# Side-chain choices in a nanobody against a DUF1870 protein

The target is a DUF1870 domain-containing protein from Enterobacterales. Its binding site is mostly helical and combines hydrophobic side chains with several acidic ones and a lysine from a loop.

Target sequence: MTNKELKALRQILALECSEAAEHIGQVTTRTWQRWEDGSRAVPDDVANEITDFATLRDNMTEDRFEEFRRKGERITLNFYMTVDEFEKATGKRNVVMWKITNSVAGECLSAGIANLI

Starting nanobody (VHH) sequence: QLQLVESGGGLVQAGGSMRLSCAASGTIIVFPMGWHRQAPGKQRELVARIIISITDYDDSVKGRFTISRDNTKNTVYLQMNSLKVEDTAVYYCAAQIGYSFPDPNPEYYWGQGTQVTVSS

The two are predicted to dock like this:
Amino acid sequence: MTNKELKALRQILALECSEAAEHIGQVTTRTWQRWEDGSRAVPDDVANEITDFATLRDNMTEDRFEEFRRKGERITLNFYMTVDEFEKATGKRNVVMWKITNSVAGECLSAGIANLI
Amino acid sequence: QLQLVESGGGLVQAGGSMRLSCAASGTIIVFPMGWHRQAPGKQRELVARIIISITDYDDSVKGRFTISRDNTKNTVYLQMNSLKVEDTAVYYCAAQIGYSFPDPNPEYYWGQGTQVTVSS
Repeated sequence: MTNKELKALRQILALECSEAAEHIGQVTTRTWQRWEDGSRAVPDDVANEITDFATLRDNMTEDRFEEFRRKGERITLNFYMTVDEFEKATGKRNVVMWKITNSVAGECLSAGIANLI
Repeated sequence: QLQLVESGGGLVQAGGSMRLSCAASGTIIVFPMGWHRQAPGKQRELVARIIISITDYDDSVKGRFTISRDNTKNTVYLQMNSLKVEDTAVYYCAAQIGYSFPDPNPEYYWGQGTQVTVSS
């Protein structure tokens, strides 16, 4: 995995560097930034994990498009402004799932298949 | 169709440990995976779930049970420590169908189940 690929996957997941560093890399934000700027190689376990989350995001998006096709009308998706809002709605405090959920919602909005609440 | 086969169940004394395994017929990376249990006369209940690296546990097992997976072996594990008589149940491996989080009406591919009996 190249430094540019790591950065692109983090951005598609809507993660800040600090969030990806803590929850995926289990490293400092500075170490994560060195992976993204190319001054340090991306570890294989980190590359595999962020790729797995990107695949999960893809599957979540496909399900939303299938839901739209079944209903024949725009779907309503939650967009959570804070992890606290996400936790109240879902029962679990999970930064990565919070940000992936918002990323999927934003893509569905952009595609014209969803309204956000 | 994903097929799931549990193993590792049996008889254990209270306070003991046991590890359950769930071998999948294909890749499990794309599935939220879980362990459920059903005690006699009770409804099947979620015990532990894993989504990529994200784990969730029922409150009754937190700190005692650990779910993990090995994607190279397409296998999910449940490490059960400090077992109690109330942990006695048939344990089922599950792969969730669909990617709604939360999912109000989840569907699953199910394993056949493995009996865990905890004696005092």

Numbering runs sequentially along each chain and follows no antibody scheme. All structures and effects come from computational assessment of the interface, not from experiment.

Initially, I29 in the binder's CDR1 rests against target D52. In CDR2, I52 contacts target D52, F53 and L56, S53 hydrogen-bonds to target E49, I54 meets target F53, N94 and M97, and D56 lies against target K92. In CDR3, Y99 covers target L56, N59, M60 and D63, S100 hydrogen-bonds to target R64, and F101 touches target M60 and M97.

Each variant is built from and compared with the working design, the best sequence so far. Mutations always refer to the binder.

## 1. P102Y

P102Y is expected to hurt substantially. Binder P102, in CDR3, only grazes target T90, and the tyrosine variant cannot be placed reliably. Replacing proline changes both backbone freedom and bulk, but the contacts do not show why this sequence responds badly. The starting sequence remains the working design.

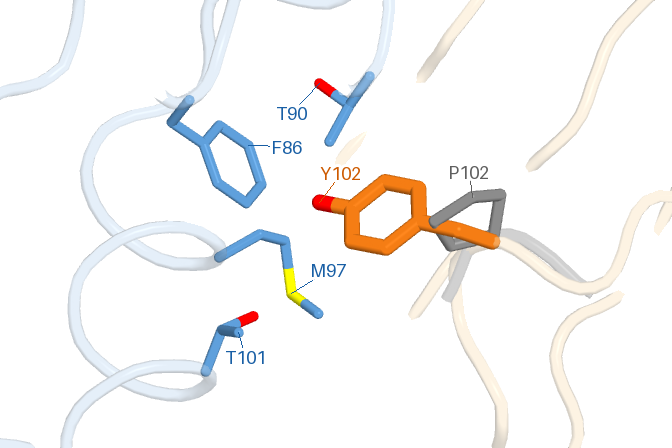
P102Y is shown with the old side chain in gray, the new one in orange and target F86, T90, M97 and T101 in blue. Dashes in these pictures mark polar contacts in a single prediction; only those that persist from model to model count as bonds in the text.

## 2. D56I+G98E

The predicted effect of D56I+G98E is strongly negative. Binder D56 originally lies against target K92 and binder G98 brushes target D63, whereas the variant has no dependable binding geometry. Removing an acid beside a lysine and adding one near an aspartate could each be unfavorable, but their effects cannot be separated. Neither is kept.

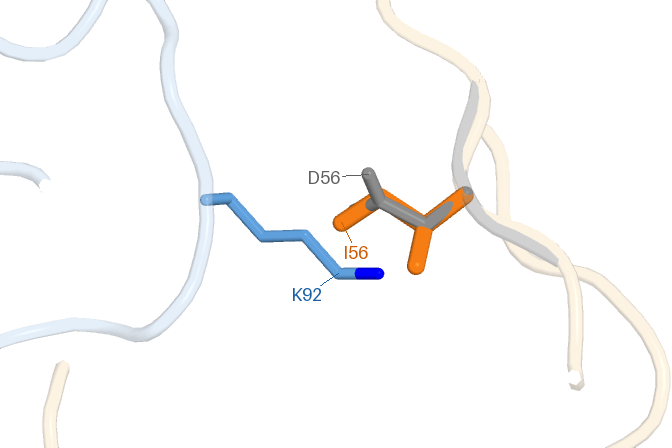
D56I appears beside target K92, with the variant overlaid on the earlier pose.

## 3. F101K

F101K has a large negative predicted effect and is set aside. The phenylalanine contacts target M60 and M97, and with lysine the complex becomes uncertain. A plausible reason is the cost of bringing a charged group against two nonpolar methionines.

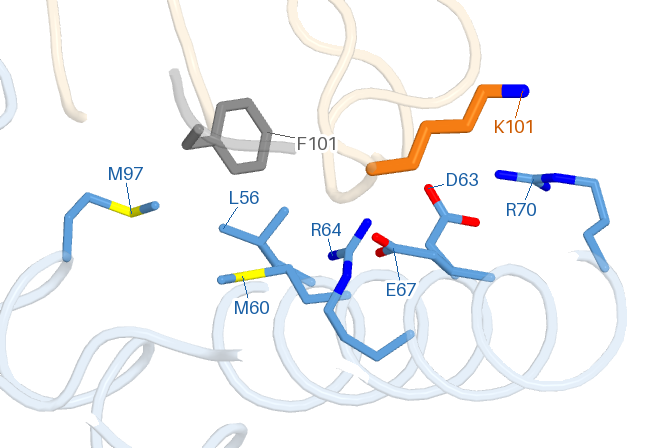
F101K is superimposed on the earlier pose among target residues including L56, M60, R64 and M97.

## 4. I52F

I52F is expected to hurt badly. Binder I52 fits against target D52, F53 and L56, while the variant finds no convincing placement. Both side chains are hydrophobic, which suggests that this stretch of helix is selective for size and shape. Isoleucine stays.

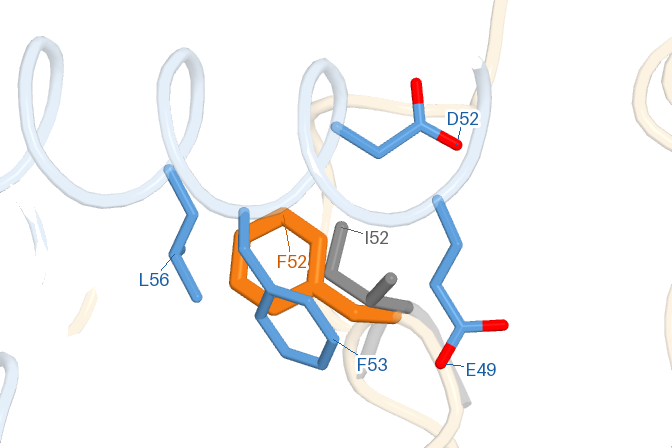
I52F is laid onto the earlier pose beside target E49, D52, F53 and L56.

## 5. I51L+P102R

For I51L+P102R, the predicted effect is strongly negative. Binder I51 and P102 make only glancing contact with target L56 and T90, respectively, and the variant gives no reliable model of their replacements. One mutation moves a side-chain branch, and the other exchanges a rigid residue for a flexible cation. Either could be responsible, and both are dropped.

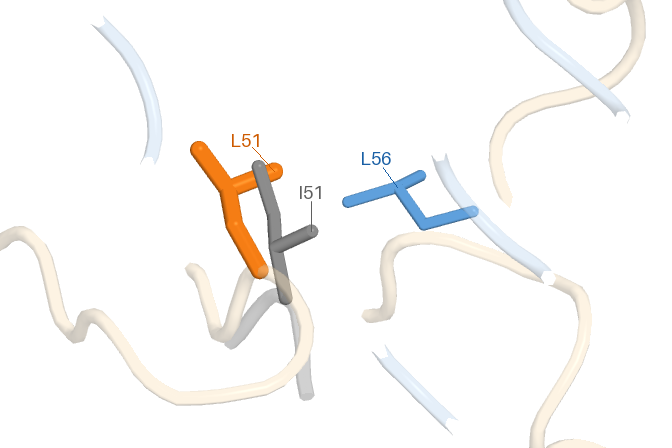
I51L is shown near target L56, with the variant placed on the earlier pose.

## 6. F101G

F101G is expected to make little difference. Glycine gives up the ring's contacts with target M60 and M97, and binder Y99 also loses some packing and a backbone hydrogen bond. Meanwhile, binder I29, V30 and I51 gain contacts with target T55, N59 and M97, respectively, which may compensate.

The ring thus appears dispensable, so the penalty for F101K probably comes from introducing lysine. The working design retains F101.

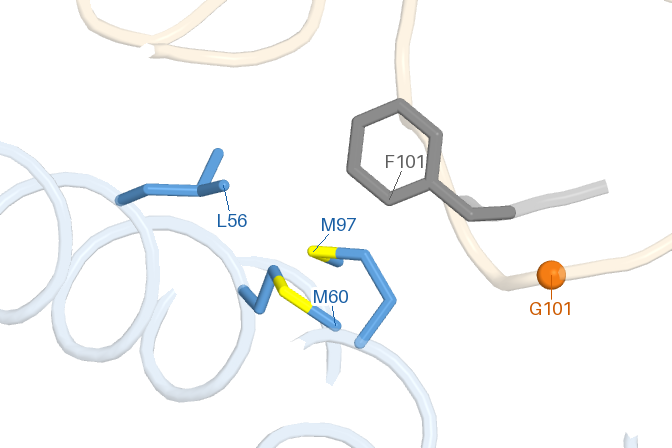
F101G is drawn with target L56, M60 and M97.

## 7. I29R

I29R is expected to help. Isoleucine at this CDR1 position simply rests against target D52, whereas arginine preserves that contact and adds a salt bridge. Its long chain and positive tip plausibly suit an acidic partner better than a hydrocarbon does. Binder V30 also gains contact with target D52, although binder R49 comes near the similarly charged target K92. I29R enters the working design.

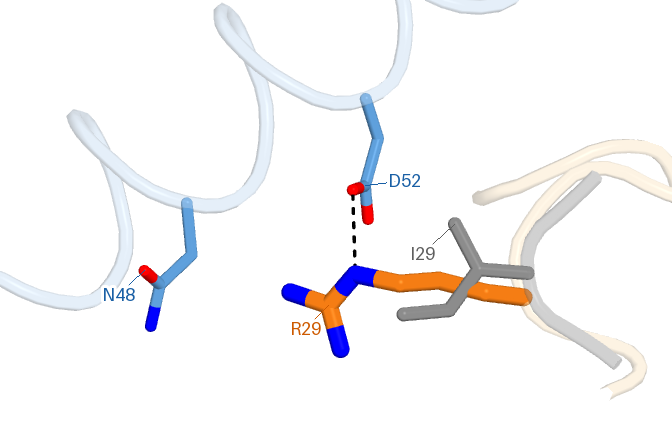
I29R is shown alongside target N48 and D52.

## 8. V30I+I52D

V30I+I52D carries a large negative predicted effect, and the nanobody adopts a different pose. Binder residue 52 leaves target D52, F53 and L56, instead forming a salt bridge with target K92 and touching target M97. Binder residue 30 keeps target D52, loses target T55 and gains a backbone hydrogen bond to target N59.

An aspartate probably suits the original hydrophobic and acidic patch poorly, though V30I may contribute too. A new salt bridge need not mean a better interface, and the pair is discarded.

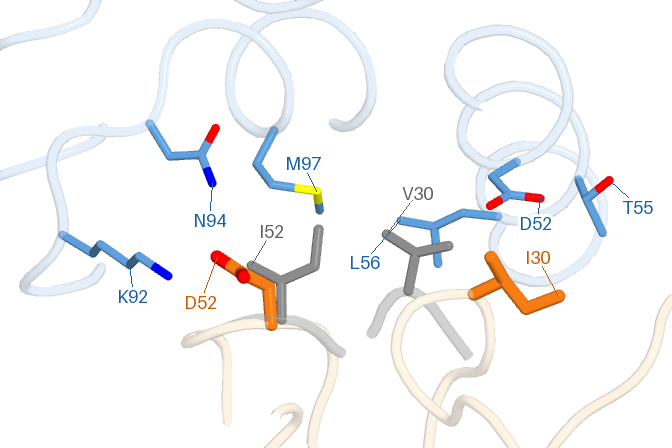
V30I+I52D appears with target D52, T55, L56, K92, N94 and M97, the old binder being overlaid on the new pose.

## 9. I52L+I54S

I52L+I54S is expected to hurt greatly. The two binder isoleucines share target F53 and between them reach target D52, L56, N94 and M97. Without them, no trustworthy arrangement emerges. Leucine alters the shape and serine removes nonpolar surface, so disrupted CDR2 packing is a likely cause, although neither mutation is isolated. Both isoleucines are retained.

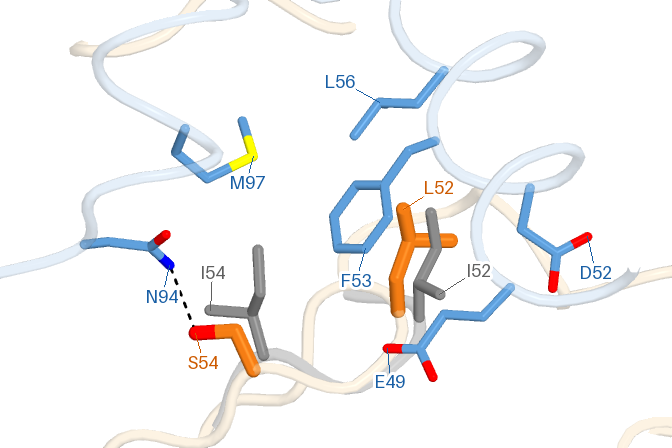
I52L+I54S is displayed with target E49, D52, F53, L56, N94 and M97.

## 10. F31R+I51V

The predicted effect of F31R+I51V is positive. Binder residue 31 has no persistent target contact as either phenylalanine or arginine, and binder residue 51 touches target L56 both before and after being shortened. Elsewhere, target L56 gains contact with binder V30 and loses it with binder F101. These small shifts do not clearly explain the gain or assign it to one mutation. Both are carried forward.

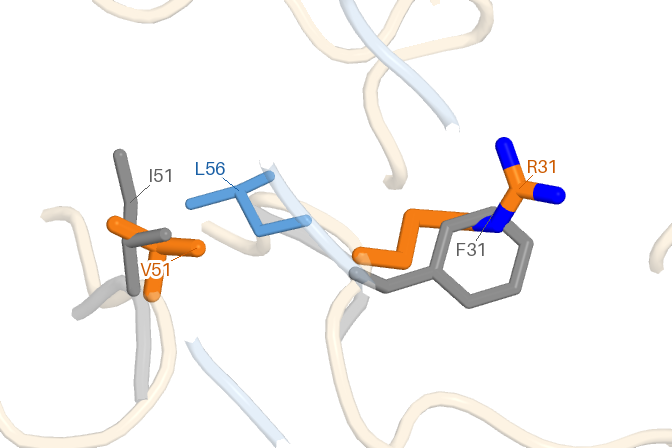
F31R+I51V is pictured with target L56.

## 11. V30W

V30W is expected to hurt. Binder V30 sits against target D52, T55 and L56. Tryptophan keeps the first two and hydrogen-bonds to the aspartate, but both it and binder I52 lose contact with target L56. The added bond apparently fails to repay the disturbed hydrophobic packing, and valine stays.

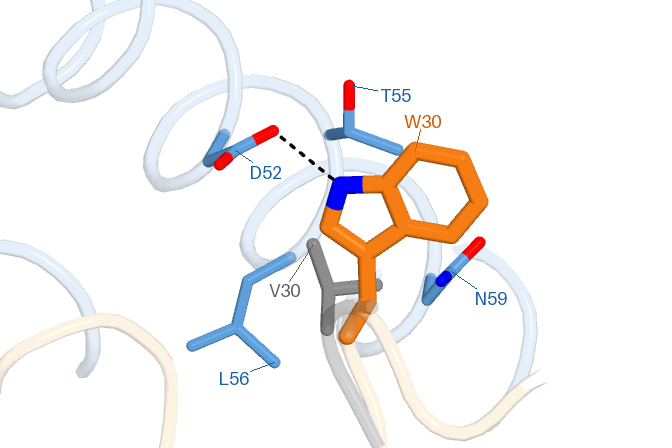
V30W is shown by target D52, T55, L56 and N59.

## 12. F101Y

For F101Y, the predicted effect is essentially neutral. Either ring lies against target M97, and the added hydroxyl makes no evident new interaction. This agrees with the glycine variant in suggesting that the position contributes little. The working design is unchanged.

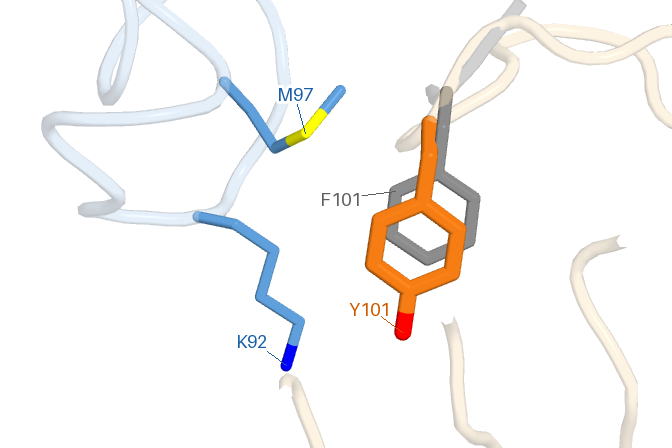
F101Y appears with target K92 and M97.

## 13. V30L

V30L has a strongly negative predicted effect. Leucine maintains contact with target D52 and T55 but loses target L56, while binder Y99 separates from target M60. Compact, beta-branched valine may seat the binder better against this helix. Size alone cannot be the explanation, since the larger tryptophan does less harm. V30 is kept.

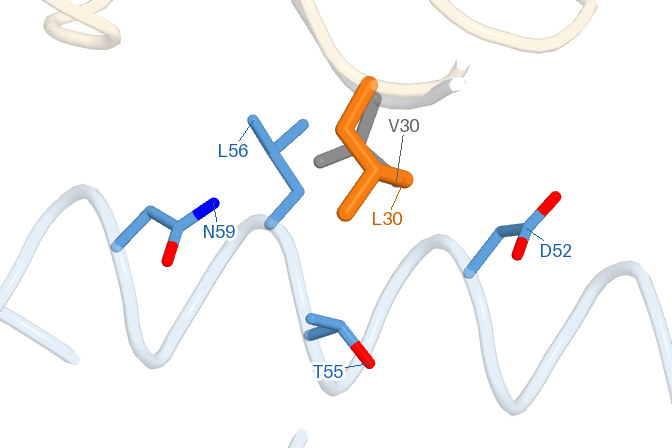
V30L is drawn beside target D52, T55, L56 and N59.

## 14. Y99W+S100D

Y99W+S100D is expected to help. Like tyrosine, binder W99 covers target L56, N59 and M60 and makes a backbone hydrogen bond to target D63. At binder position 100, a hydrogen bond to target R64 becomes a salt bridge, although the new acid also sits near target D63. Binder V30 loses contact with target L56.

The broader ring, the charge pairing or both may outweigh these costs. The two mutations join the working design together.

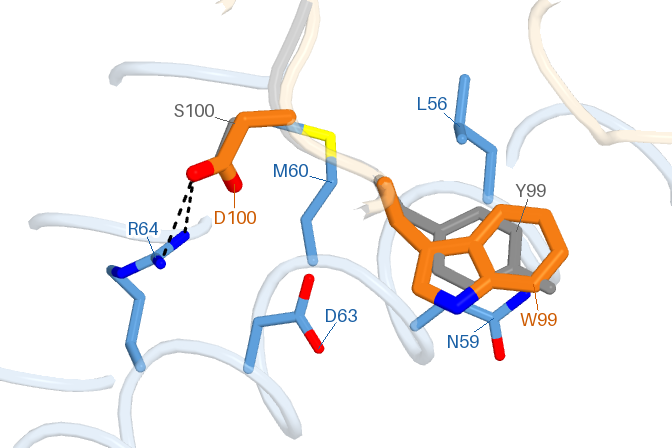
Y99W+S100D is shown among target L56, N59, M60, D63 and R64.

## 15. P102Y

In the present working design, P102Y has a positive predicted effect. Proline touches only target T90, whereas tyrosine reaches target F86, T90, K92 and M97, a wider footprint that probably explains the gain. Its CDR3 neighbors adjust: W99 adds packing with target D63, and F101 releases target M97. Binder D100 settles against target M60, giving up both its salt bridge to target R64 and its closeness to the charge of target D63.

The same mutation is strongly unfavorable in variant 1. Its value therefore seems to depend on the mutations adopted in between, though which of them matters is unresolved. P102Y is kept.

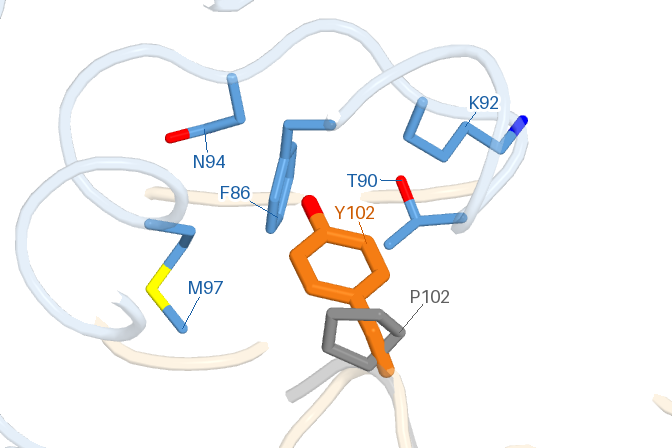
P102Y is displayed with target F86, T90, K92, N94 and M97.

## 16. G98L

G98L is expected neither to help nor to hurt. Leucine rests against target D63, which glycine scarcely reaches. Binder V30 regains target L56, but binder D56 loses its packing against target K92. These changes may offset each other, and glycine remains.

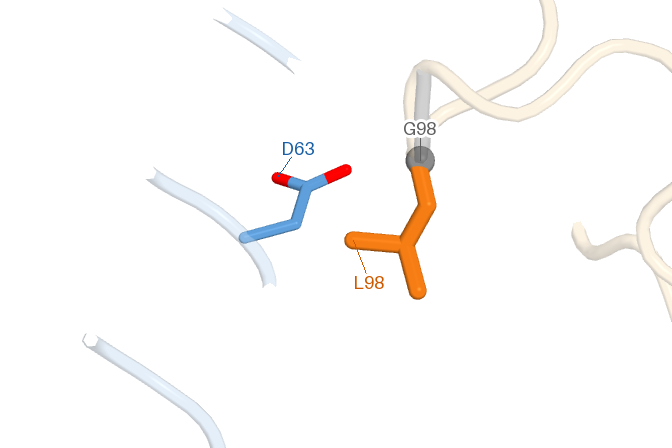
G98L is shown next to target D63.

## The final design

The best design is variant 15, which carries I29R+F31R+I51V+Y99W+S100D+P102Y. It is predicted to be far better than the start, and its interface is modelled with confidence.

Final sequence: QLQLVESGGGLVQAGGSMRLSCAASGTIRVRPMGWHRQAPGKQRELVARIVISITDYDDSVKGRFTISRDNTKNTVYLQMNSLKVEDTAVYYCAAQIGWDFYDPNPEYYWGQGTQVTVSS

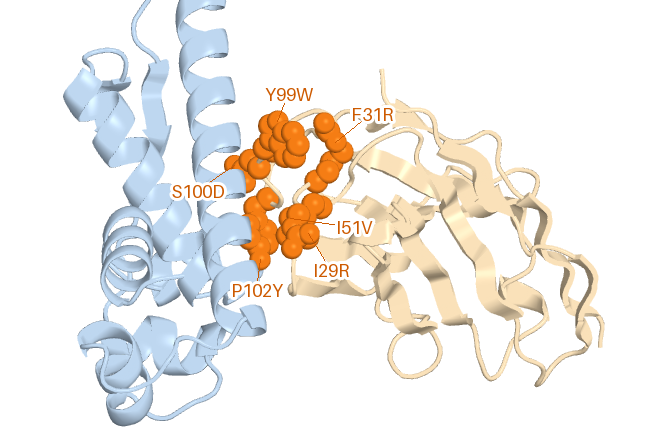
The whole final complex shows the target in pale blue and the binder in pale orange, with side chains that differ from the start as orange spheres.

## What this target wants from a binder

The predictions favor closely fitted hydrophobic contacts bordered by complementary polar groups. Around target D52, F53, T55 and L56, they prefer the binder's beta-branched V30, V51, I52 and I54, with the most direct evidence for V30 and I52. Binder R29 pairs with target D52, binder D56 pairs with target K92, and binder S53 offers a hydrogen bond to target E49.

In CDR3, the favored design uses broad aromatic side chains: W99 across target L56, N59, M60 and D63, and Y102 against target F86, T90, K92 and M97. Binder W99 is supported only together with D100, and Y102 only alongside the other adopted mutations.

Binder position 101 tolerates glycine or tyrosine, and position 98 tolerates leucine. The predictions argue against lysine at binder position 101, larger side chains at position 30 and replacement of I52, even by another hydrophobic residue.